A nanobody against a LysR family regulator

The nanobody covers a helical surface where acidic side chains mingle with basic ones and with small hydrophobic patches. That surface belongs to a LysR family transcriptional regulator from Marinilabiliales, and the sequence here may be just one of its domains. Nothing has been tested at the bench: all structures and outcomes are computed predictions.

Target: MTEVELHIHVNKDGKLLVTPERIHLLRLIEETGSLLTASKQVGVSYNKAWKMIDAMNSISSSPVVSKQRGGSGGGGAVVTDFGRLILDEYAVMEKVVSQFTQKFNAEINM

Starting nanobody: QVQLQESGGGLVQAGGSLRLSCAASGNTFRINVMGWYRQAPGKEREFVAAISIRGLTAYADSVKGRFTISRDNAKNTVYLQMNSLKPEDTAVYYCASDDDKYWGQGTQVTVSS

Modelled complex:
């Protein structure tokens, strides 16, 4: 079966703030409570996961992830209230995208 | 840990209006999207409308312009104002929250011709 897949990217001030991979990382941090576990499930190194967080925090108007002091490498990140707002609004946008791709799936035969 | 309870369903004539409510209770510590889905007999459940905590909305094309979703965050309640109802709107309407993780039991809406 041929299915169309669309991906939402959100820019702020000309810089890439939100991607599907970054959203996936944030959701997993929230679900697992562990950046290390989240990075493994996304399929990126722990260091790359931190760089993704730093990029989001530098572009966003408020921190998306808060770094914990004194923690081990496995539990040092928490999604902020602002990060949860980003996740919430991205989820609404995903519903619009999903409805739109269903129209293409009905008409595309590749 | 979240319970959803729909209300406001019933029987209405075509062209009429109904307002559905969905109250969320339990341990809601996460900011989440709330929404409405519907399922007619013998059909798959379909998306109707969604609203974010800050009021960003989305609607299925079939209800756009006739239905309005809103929420009262202080009451953890979402509403669906349904105007200009048609027989094809007949379905069980389900409330959902937390990106469709939690679901209510549903409320029947029947639109007679």
């Amino acid at each position: 079966m041929t299915e169309v897949e669309l991906h939402i990217h959100v820019n702020k001030d000309g810089k890439l703030l939100v991607t599907p991979e970054r959203i996936h990382l944030l959701r997993l941090i929230e679900e697992t409570g562990s950046l290390l576990t989240a990075s493994k499930q996304v399929g990126v190194s722990y260091n790359k996961a931190w760089k993704m967080i730093d990029a989001m925090n530098s572009i966003s108007s408020s921190p998306v992830v808060s770094k914990q002091r004194g923690g081990s490498g496995g539990g040092g990140a928490v999604v902020t209230d602002f990060g949860r707002l980003i996740l919430d609004e991205y989820a609404v946008m995903e519903k619009v995208v999903s409805q739109f791709t269903q129209k293409f799936n009905a008409e595309i035969n590749m | 840990q979240v319970q959803l309870q729909e209300s406001g369903g019933g029987l209405v004539q075509a062209g009429g209006s109904l307002r559905l409510s969905c109250a969320a209770s339990g341990n809601t510590f996460r900011i989440n999207v709330m929404g409405w889905y519907r399922q007619a007999p013998g059909k798959e459940r379909e998306f109707v409308a969604a609203i974010s905590i800050r009021g960003l909305t989305a609607y299925a094309d079939s209800v756009k312009g006739r239905f309005t979703i809103s929420r009262d965050n202080a009451k953890n309640t979402v509403y669906l104002q349904m105007n200009s109802l048609k027989p094809e709107d007949t379905a069980v309407y389900y409330c959902a929250s937390d990106d469709d993780k939690y679901w209510g039991q549903g409320t029947q809406v029947t639109v007679s011709s």

Residues are numbered sequentially along each chain, not by an antibody scheme. Each design mutates the best nanobody so far, called the template, and is compared with it.

Problem. What happens if we mutate alanine 58 to aspartate in CDR2?

Solution. The design scores far below the template. Ala58 only grazes the target's Val92 and Val96, and with aspartate no reliable complex is predicted. A charge is probably unwelcome beside these hydrophobic groups.

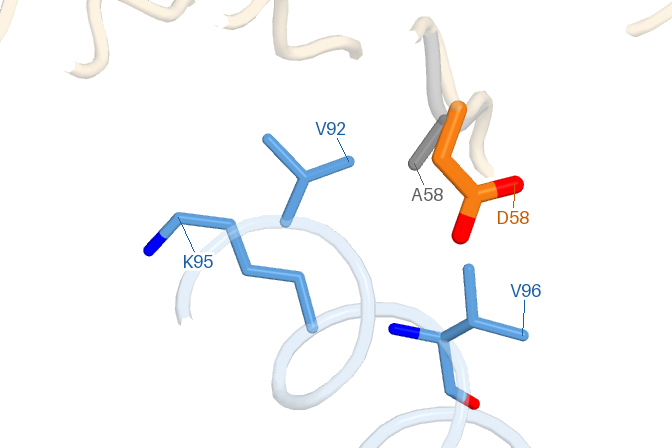
Alanine 58 to aspartate, overlaid on the template's pose near Val92, Lys95 and Val96, with the old side chain gray, the new one orange and target residues blue. Only one of the repeated predictions is pictured each time, with dashes for its possible hydrogen bonds; only those that persist from model to model count as bonds in the text.

Problem. How does aspartate 99 to asparagine, in CDR3, fare?

Solution. It scores above the template and replaces it. Asp99 forms salt bridges with the target's Arg27 and Lys95, but lies near its Glu94. Neutral Asn99 hydrogen-bonds to Lys95 and rests against Ala91, while the binder's Ile53 gains packing with target Asp88. Relief from repulsion may outweigh the lost bridges.

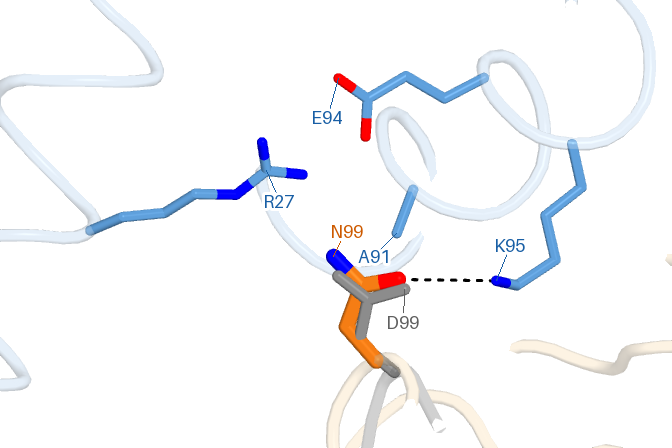
Aspartate 99 to asparagine, with target Arg27, Ala91, Glu94 and Lys95.

Problem. What does alanine 50 to isoleucine do in CDR2?

Solution. This design scores below the template. Ala50 just brushes the target's Lys95, whereas isoleucine presses against both Lys95 and Val92. However, the binder's Asn99 loses its contacts and Ile53 its new packing, suggesting that the bulk displaces other parts of the interface.

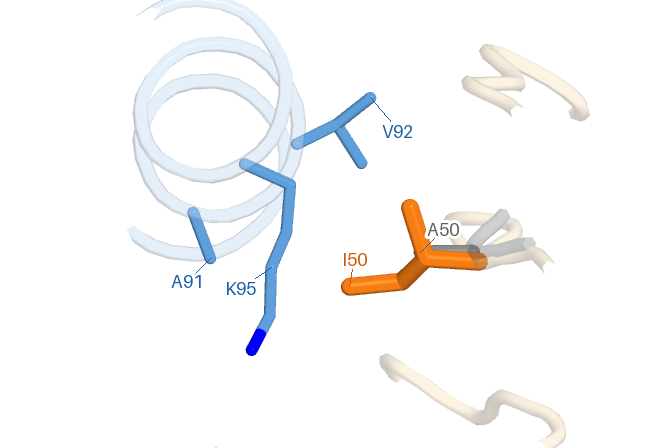
Alanine 50 to isoleucine, with target Ala91, Val92 and Lys95.

Problem. Suppose we change arginine 54 to tyrosine, also in CDR2?

Solution. The result scores far below the template. Arg54 lies against the target's Leu85 and forms a salt bridge with Glu89. Tyrosine touches both but cannot pair charges. The binder gains hydrogen bonds through Asn32 and Ser52, yet loses the one from Val33's backbone to target Asp88.

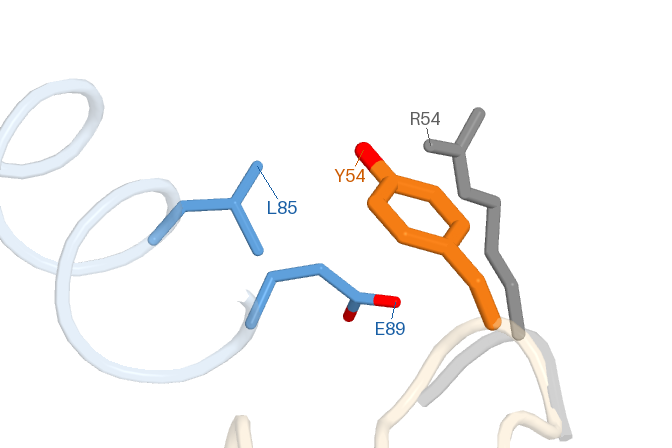
Arginine 54 to tyrosine, overlaid in the new pose, with target Leu85 and Glu89.

Problem. What about reversing the charge, with arginine 54 to glutamate?

Solution. Glutamate scores below the template. It keeps the packing on target Leu85, but the bridge to Glu89 is gone, which probably accounts for the drop.

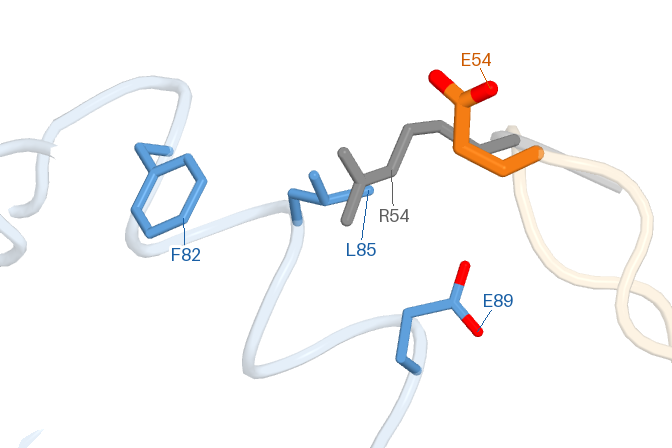
Arginine 54 to glutamate, with target Phe82, Leu85 and Glu89.

Problem. And arginine 54 to asparagine?

Solution. Here the design scores far below the template. No dependable pose emerges. Asparagine lacks the length and charge that let arginine span target Leu85 and Glu89, though the contacts do not explain why it fares worse than glutamate.

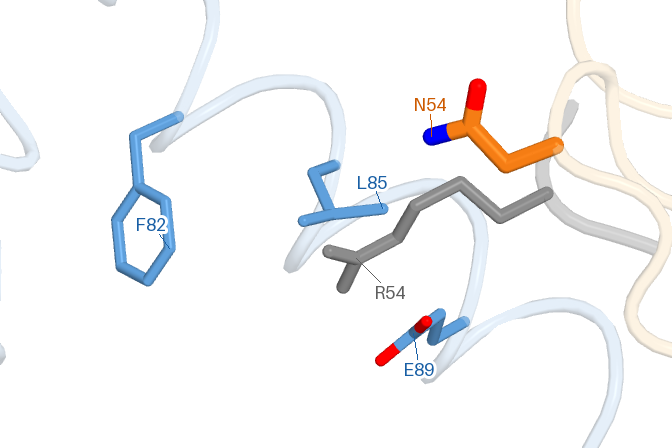
Arginine 54 to asparagine, with target Phe82, Leu85 and Glu89.

Problem. What if valine 33 to aspartate, in CDR1, accompanies isoleucine 53 to tryptophan, in CDR2?

Solution. Together they score far below the template. Both original residues hydrogen-bond through their backbones to target Asp88, and the mutant cannot be placed with confidence. A short carboxylate near Asp88 could be repelled, but this design alone cannot separate the mutations.

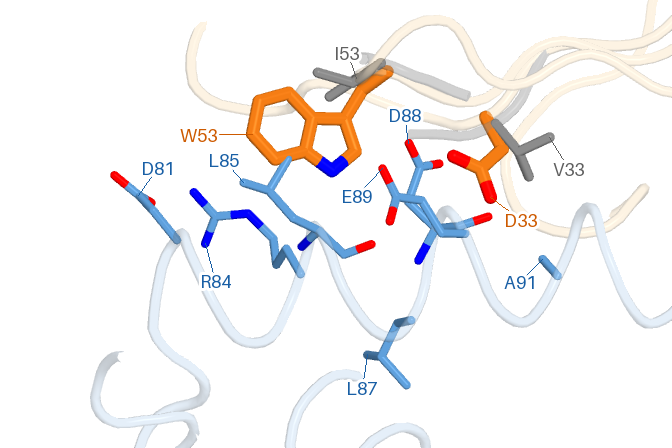
Valine 33 to aspartate and isoleucine 53 to tryptophan, overlaid on the template's pose near target Leu85, Asp88 and Ala91.

Problem. How does valine 33 to arginine combine with arginine 54 to tyrosine?

Solution. The pair scores far below the template. The original residues engage target Asp88, Leu85 and Glu89, while the mutant's placement is uncertain. Tyr54 is already costly alone, so we learn little about Arg33.

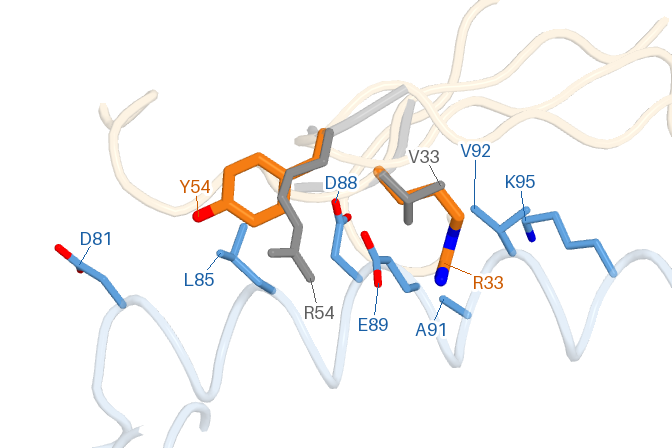
Valine 33 to arginine and arginine 54 to tyrosine, overlaid on the template's pose near target Leu85, Asp88, Glu89 and Lys95.

Problem. What follows from arginine 30 to isoleucine, in CDR1, plus leucine 56 to asparagine, in CDR2?

Solution. We get a design that scores far below the template. It has no convincing pose. In the template, Arg30 bridges to target Glu30, and Leu56 lies against target Glu89 and Val92. Losing either the charge or the hydrophobic cover could be responsible.

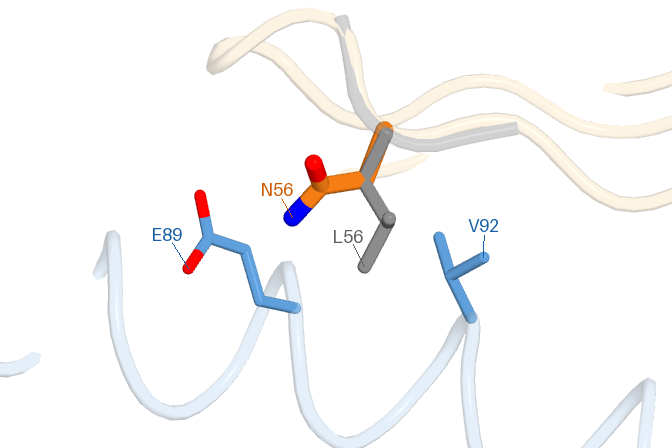
Leucine 56 to asparagine, overlaid on the template's pose near target Glu89 and Val92.

Problem. Binder Arg30 sits near both the target's Glu30 and its Arg84, so how does arginine 30 to glutamate fare?

Solution. It scores far below the template. The bridge to Glu30 disappears, and the new side chain hardly reaches Arg84. The binder's Ile53 and Asn99 also lose packing. The original bridge seems worth the nearby like charge.

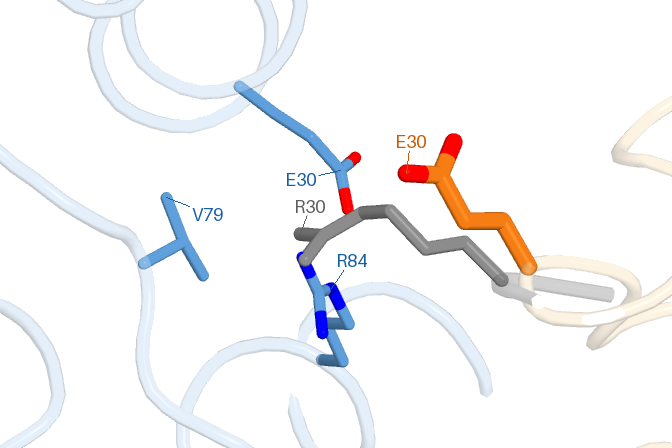
Arginine 30 to glutamate, with target Glu30, Val79 and Arg84.

Problem. What comes of trimming isoleucine 53 to valine?

Solution. Valine scores above the template and is carried forward with Asn99. It preserves isoleucine's packing and backbone hydrogen bond with target Asp88, and also meets Leu85. That added hydrophobic contact may explain the gain.

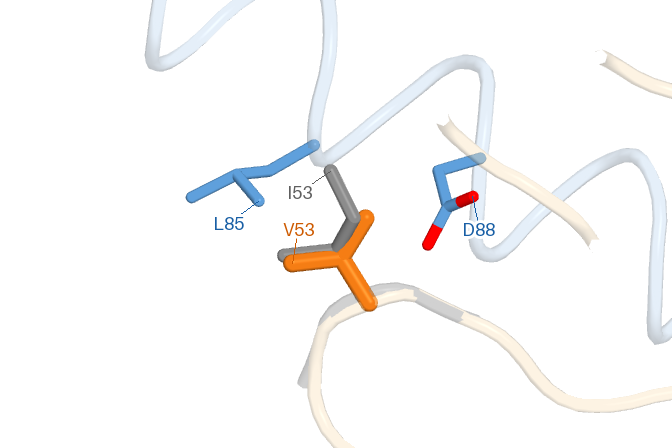
Isoleucine 53 to valine, with target Leu85 and Asp88.

Problem. Next door, what does arginine 54 to valine do?

Solution. This one scores far below the template. Its pose is unresolved. Valine might suit target Leu85, but like every replacement tried here, it cannot supply arginine's bridge to Glu89.

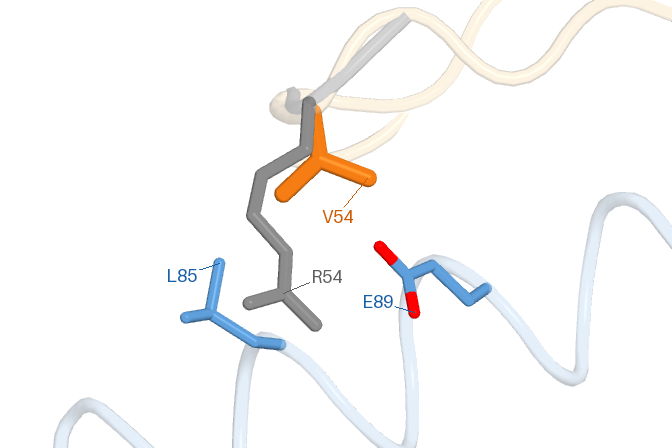
Arginine 54 to valine, overlaid on the template's pose near target Leu85 and Glu89.

Problem. How do leucine 56 to valine and asparagine 99 to lysine work together?

Solution. The combination scores far below the template. Val56 retains leucine's contacts with target Glu89 and Val92 and adds Asp88, while Lys99 trades a hydrogen bond with target Lys95 for a bridge to Glu94. But the nanobody shifts, and Val33's backbone lets go of Asp88. The shift may cancel the local gains, and either mutation could cause it.

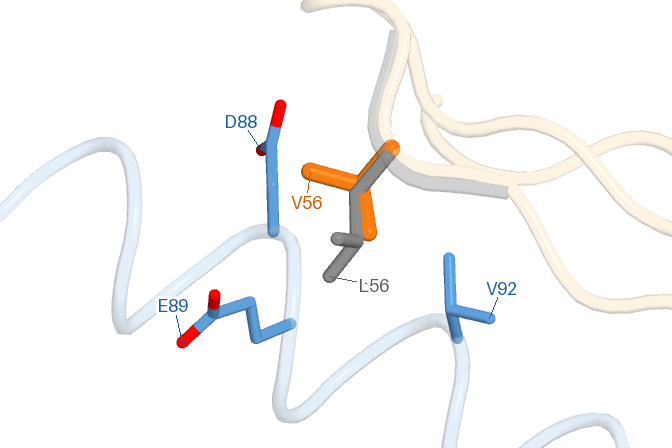
Leucine 56 to valine, overlaid in the new pose, with target Asp88, Glu89 and Val92.

Problem. What about leucine 56 to proline?

Solution. Proline scores far below the template. It only skims target Glu89 and Val92, where leucine packs. Its compact ring probably lacks the reach, and may also constrain the loop.

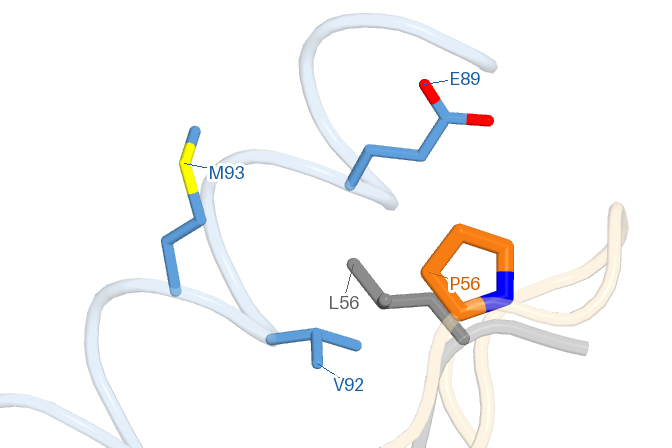
Leucine 56 to proline, with target Glu89, Val92 and Met93.

Problem. Suppose CDR2 takes both threonine 57 to asparagine and alanine 58 to leucine?

Solution. The design scores far below the template. Both original residues lightly touch target Val92, with Ala58 also near Lys95 and Val96, and the mutant yields no trustworthy complex. Leucine may crowd this spot, as aspartate might have earlier, but Asn57 could also contribute.

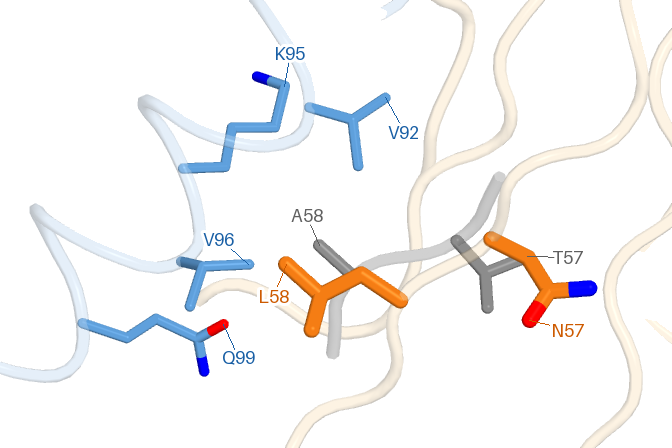
Threonine 57 to asparagine and alanine 58 to leucine, with target Val92, Lys95, Val96 and Gln99.

Problem. In CDR1, what is the effect of asparagine 32 to arginine?

Solution. Arginine scores below the template. Asn32 simply rests on target Asp88, whereas Arg32 bridges to both Asp88 and Glu30. It also approaches the target's positive Arg84, and the binder's Val33 loses its backbone bond to Asp88. These costs apparently exceed the gains.

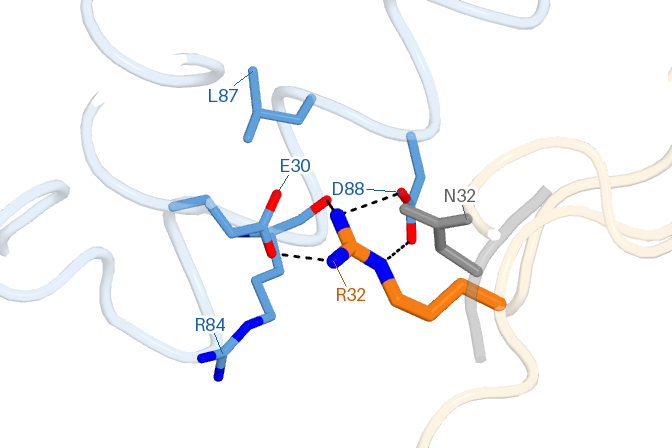
Asparagine 32 to arginine, with target Glu30, Arg84, Leu87 and Asp88.

Problem. What happens with valine 33 to glutamate plus valine 53 to tryptophan?

Solution. The pair scores above the template and takes its place. Glu33 gives up valine's backbone bond to target Asp88 and its contact with Val92, but packs against Asp88 and Ala91 and bridges to Lys95. Trp53 keeps the Leu85 contact and its own backbone bond to Asp88. Elsewhere in the binder, Ile31 settles against target Asp81, Arg84 and Leu85, while Tyr37 and Asn99 lose their hydrogen bonds to Lys95.

We cannot divide the credit between the two mutations. Yet the earlier design with Asp33 and Trp53 differs only at position 33, so glutamate's extra methylene matters, perhaps by carrying the charge past Asp88 to Lys95.

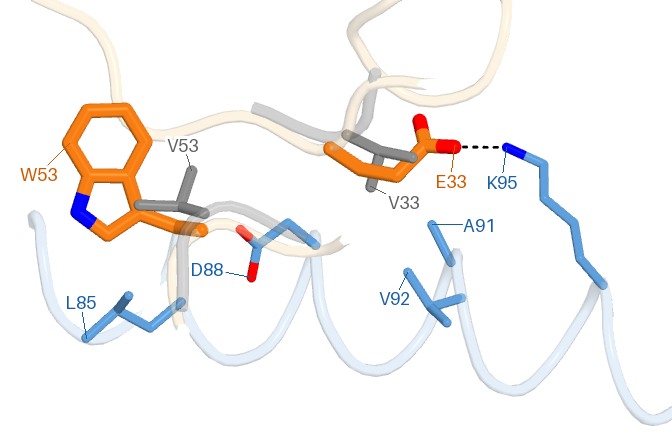
Valine 33 to glutamate and valine 53 to tryptophan, with target Leu85, Asp88, Ala91, Val92 and Lys95.

This design, carrying Glu33, Trp53 and Asn99, is the best overall. It scores far above the starting nanobody, and its interface is predicted with confidence.

Final nanobody: QVQLQESGGGLVQAGGSLRLSCAASGNTFRINEMGWYRQAPGKEREFVAAISWRGLTAYADSVKGRFTISRDNAKNTVYLQMNSLKPEDTAVYYCASDNDKYWGQGTQVTVSS

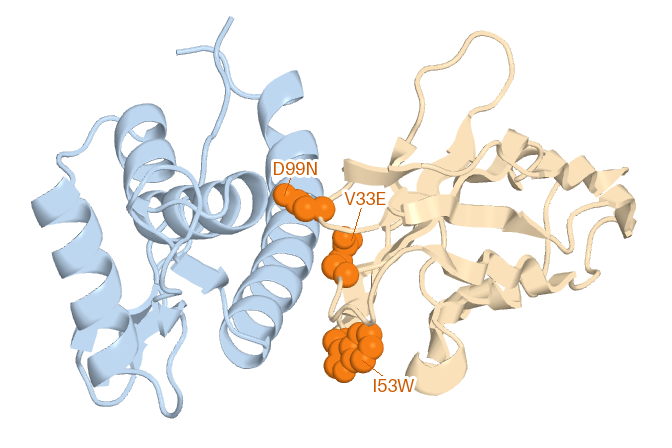
The final complex, with the target pale blue, the binder pale orange and side chains that differ from the start as orange spheres.

What, then, does this target want? The predictions favor arginines at binder positions 30 and 54, facing target Glu30 and Glu89, and acidic Glu33 and Asp100 facing target Lys95. They favor hydrophobic residues at binder positions 31 and 53 over target Leu85, a backbone bond from position 53 to target Asp88, and leucine at 56 over target Val92. Glu33 is supported only in company with Trp53. At binder position 99, near target Glu94, neutral asparagine is preferred to aspartate.

The predictions argue against replacing either arginine, enlarging the binder's alanines at 50 and 58, or introducing arginine at 32, aspartate at 33 or proline at 56. A new contact, even a salt bridge, is not expected to strengthen binding if it unsettles the rest of the interface.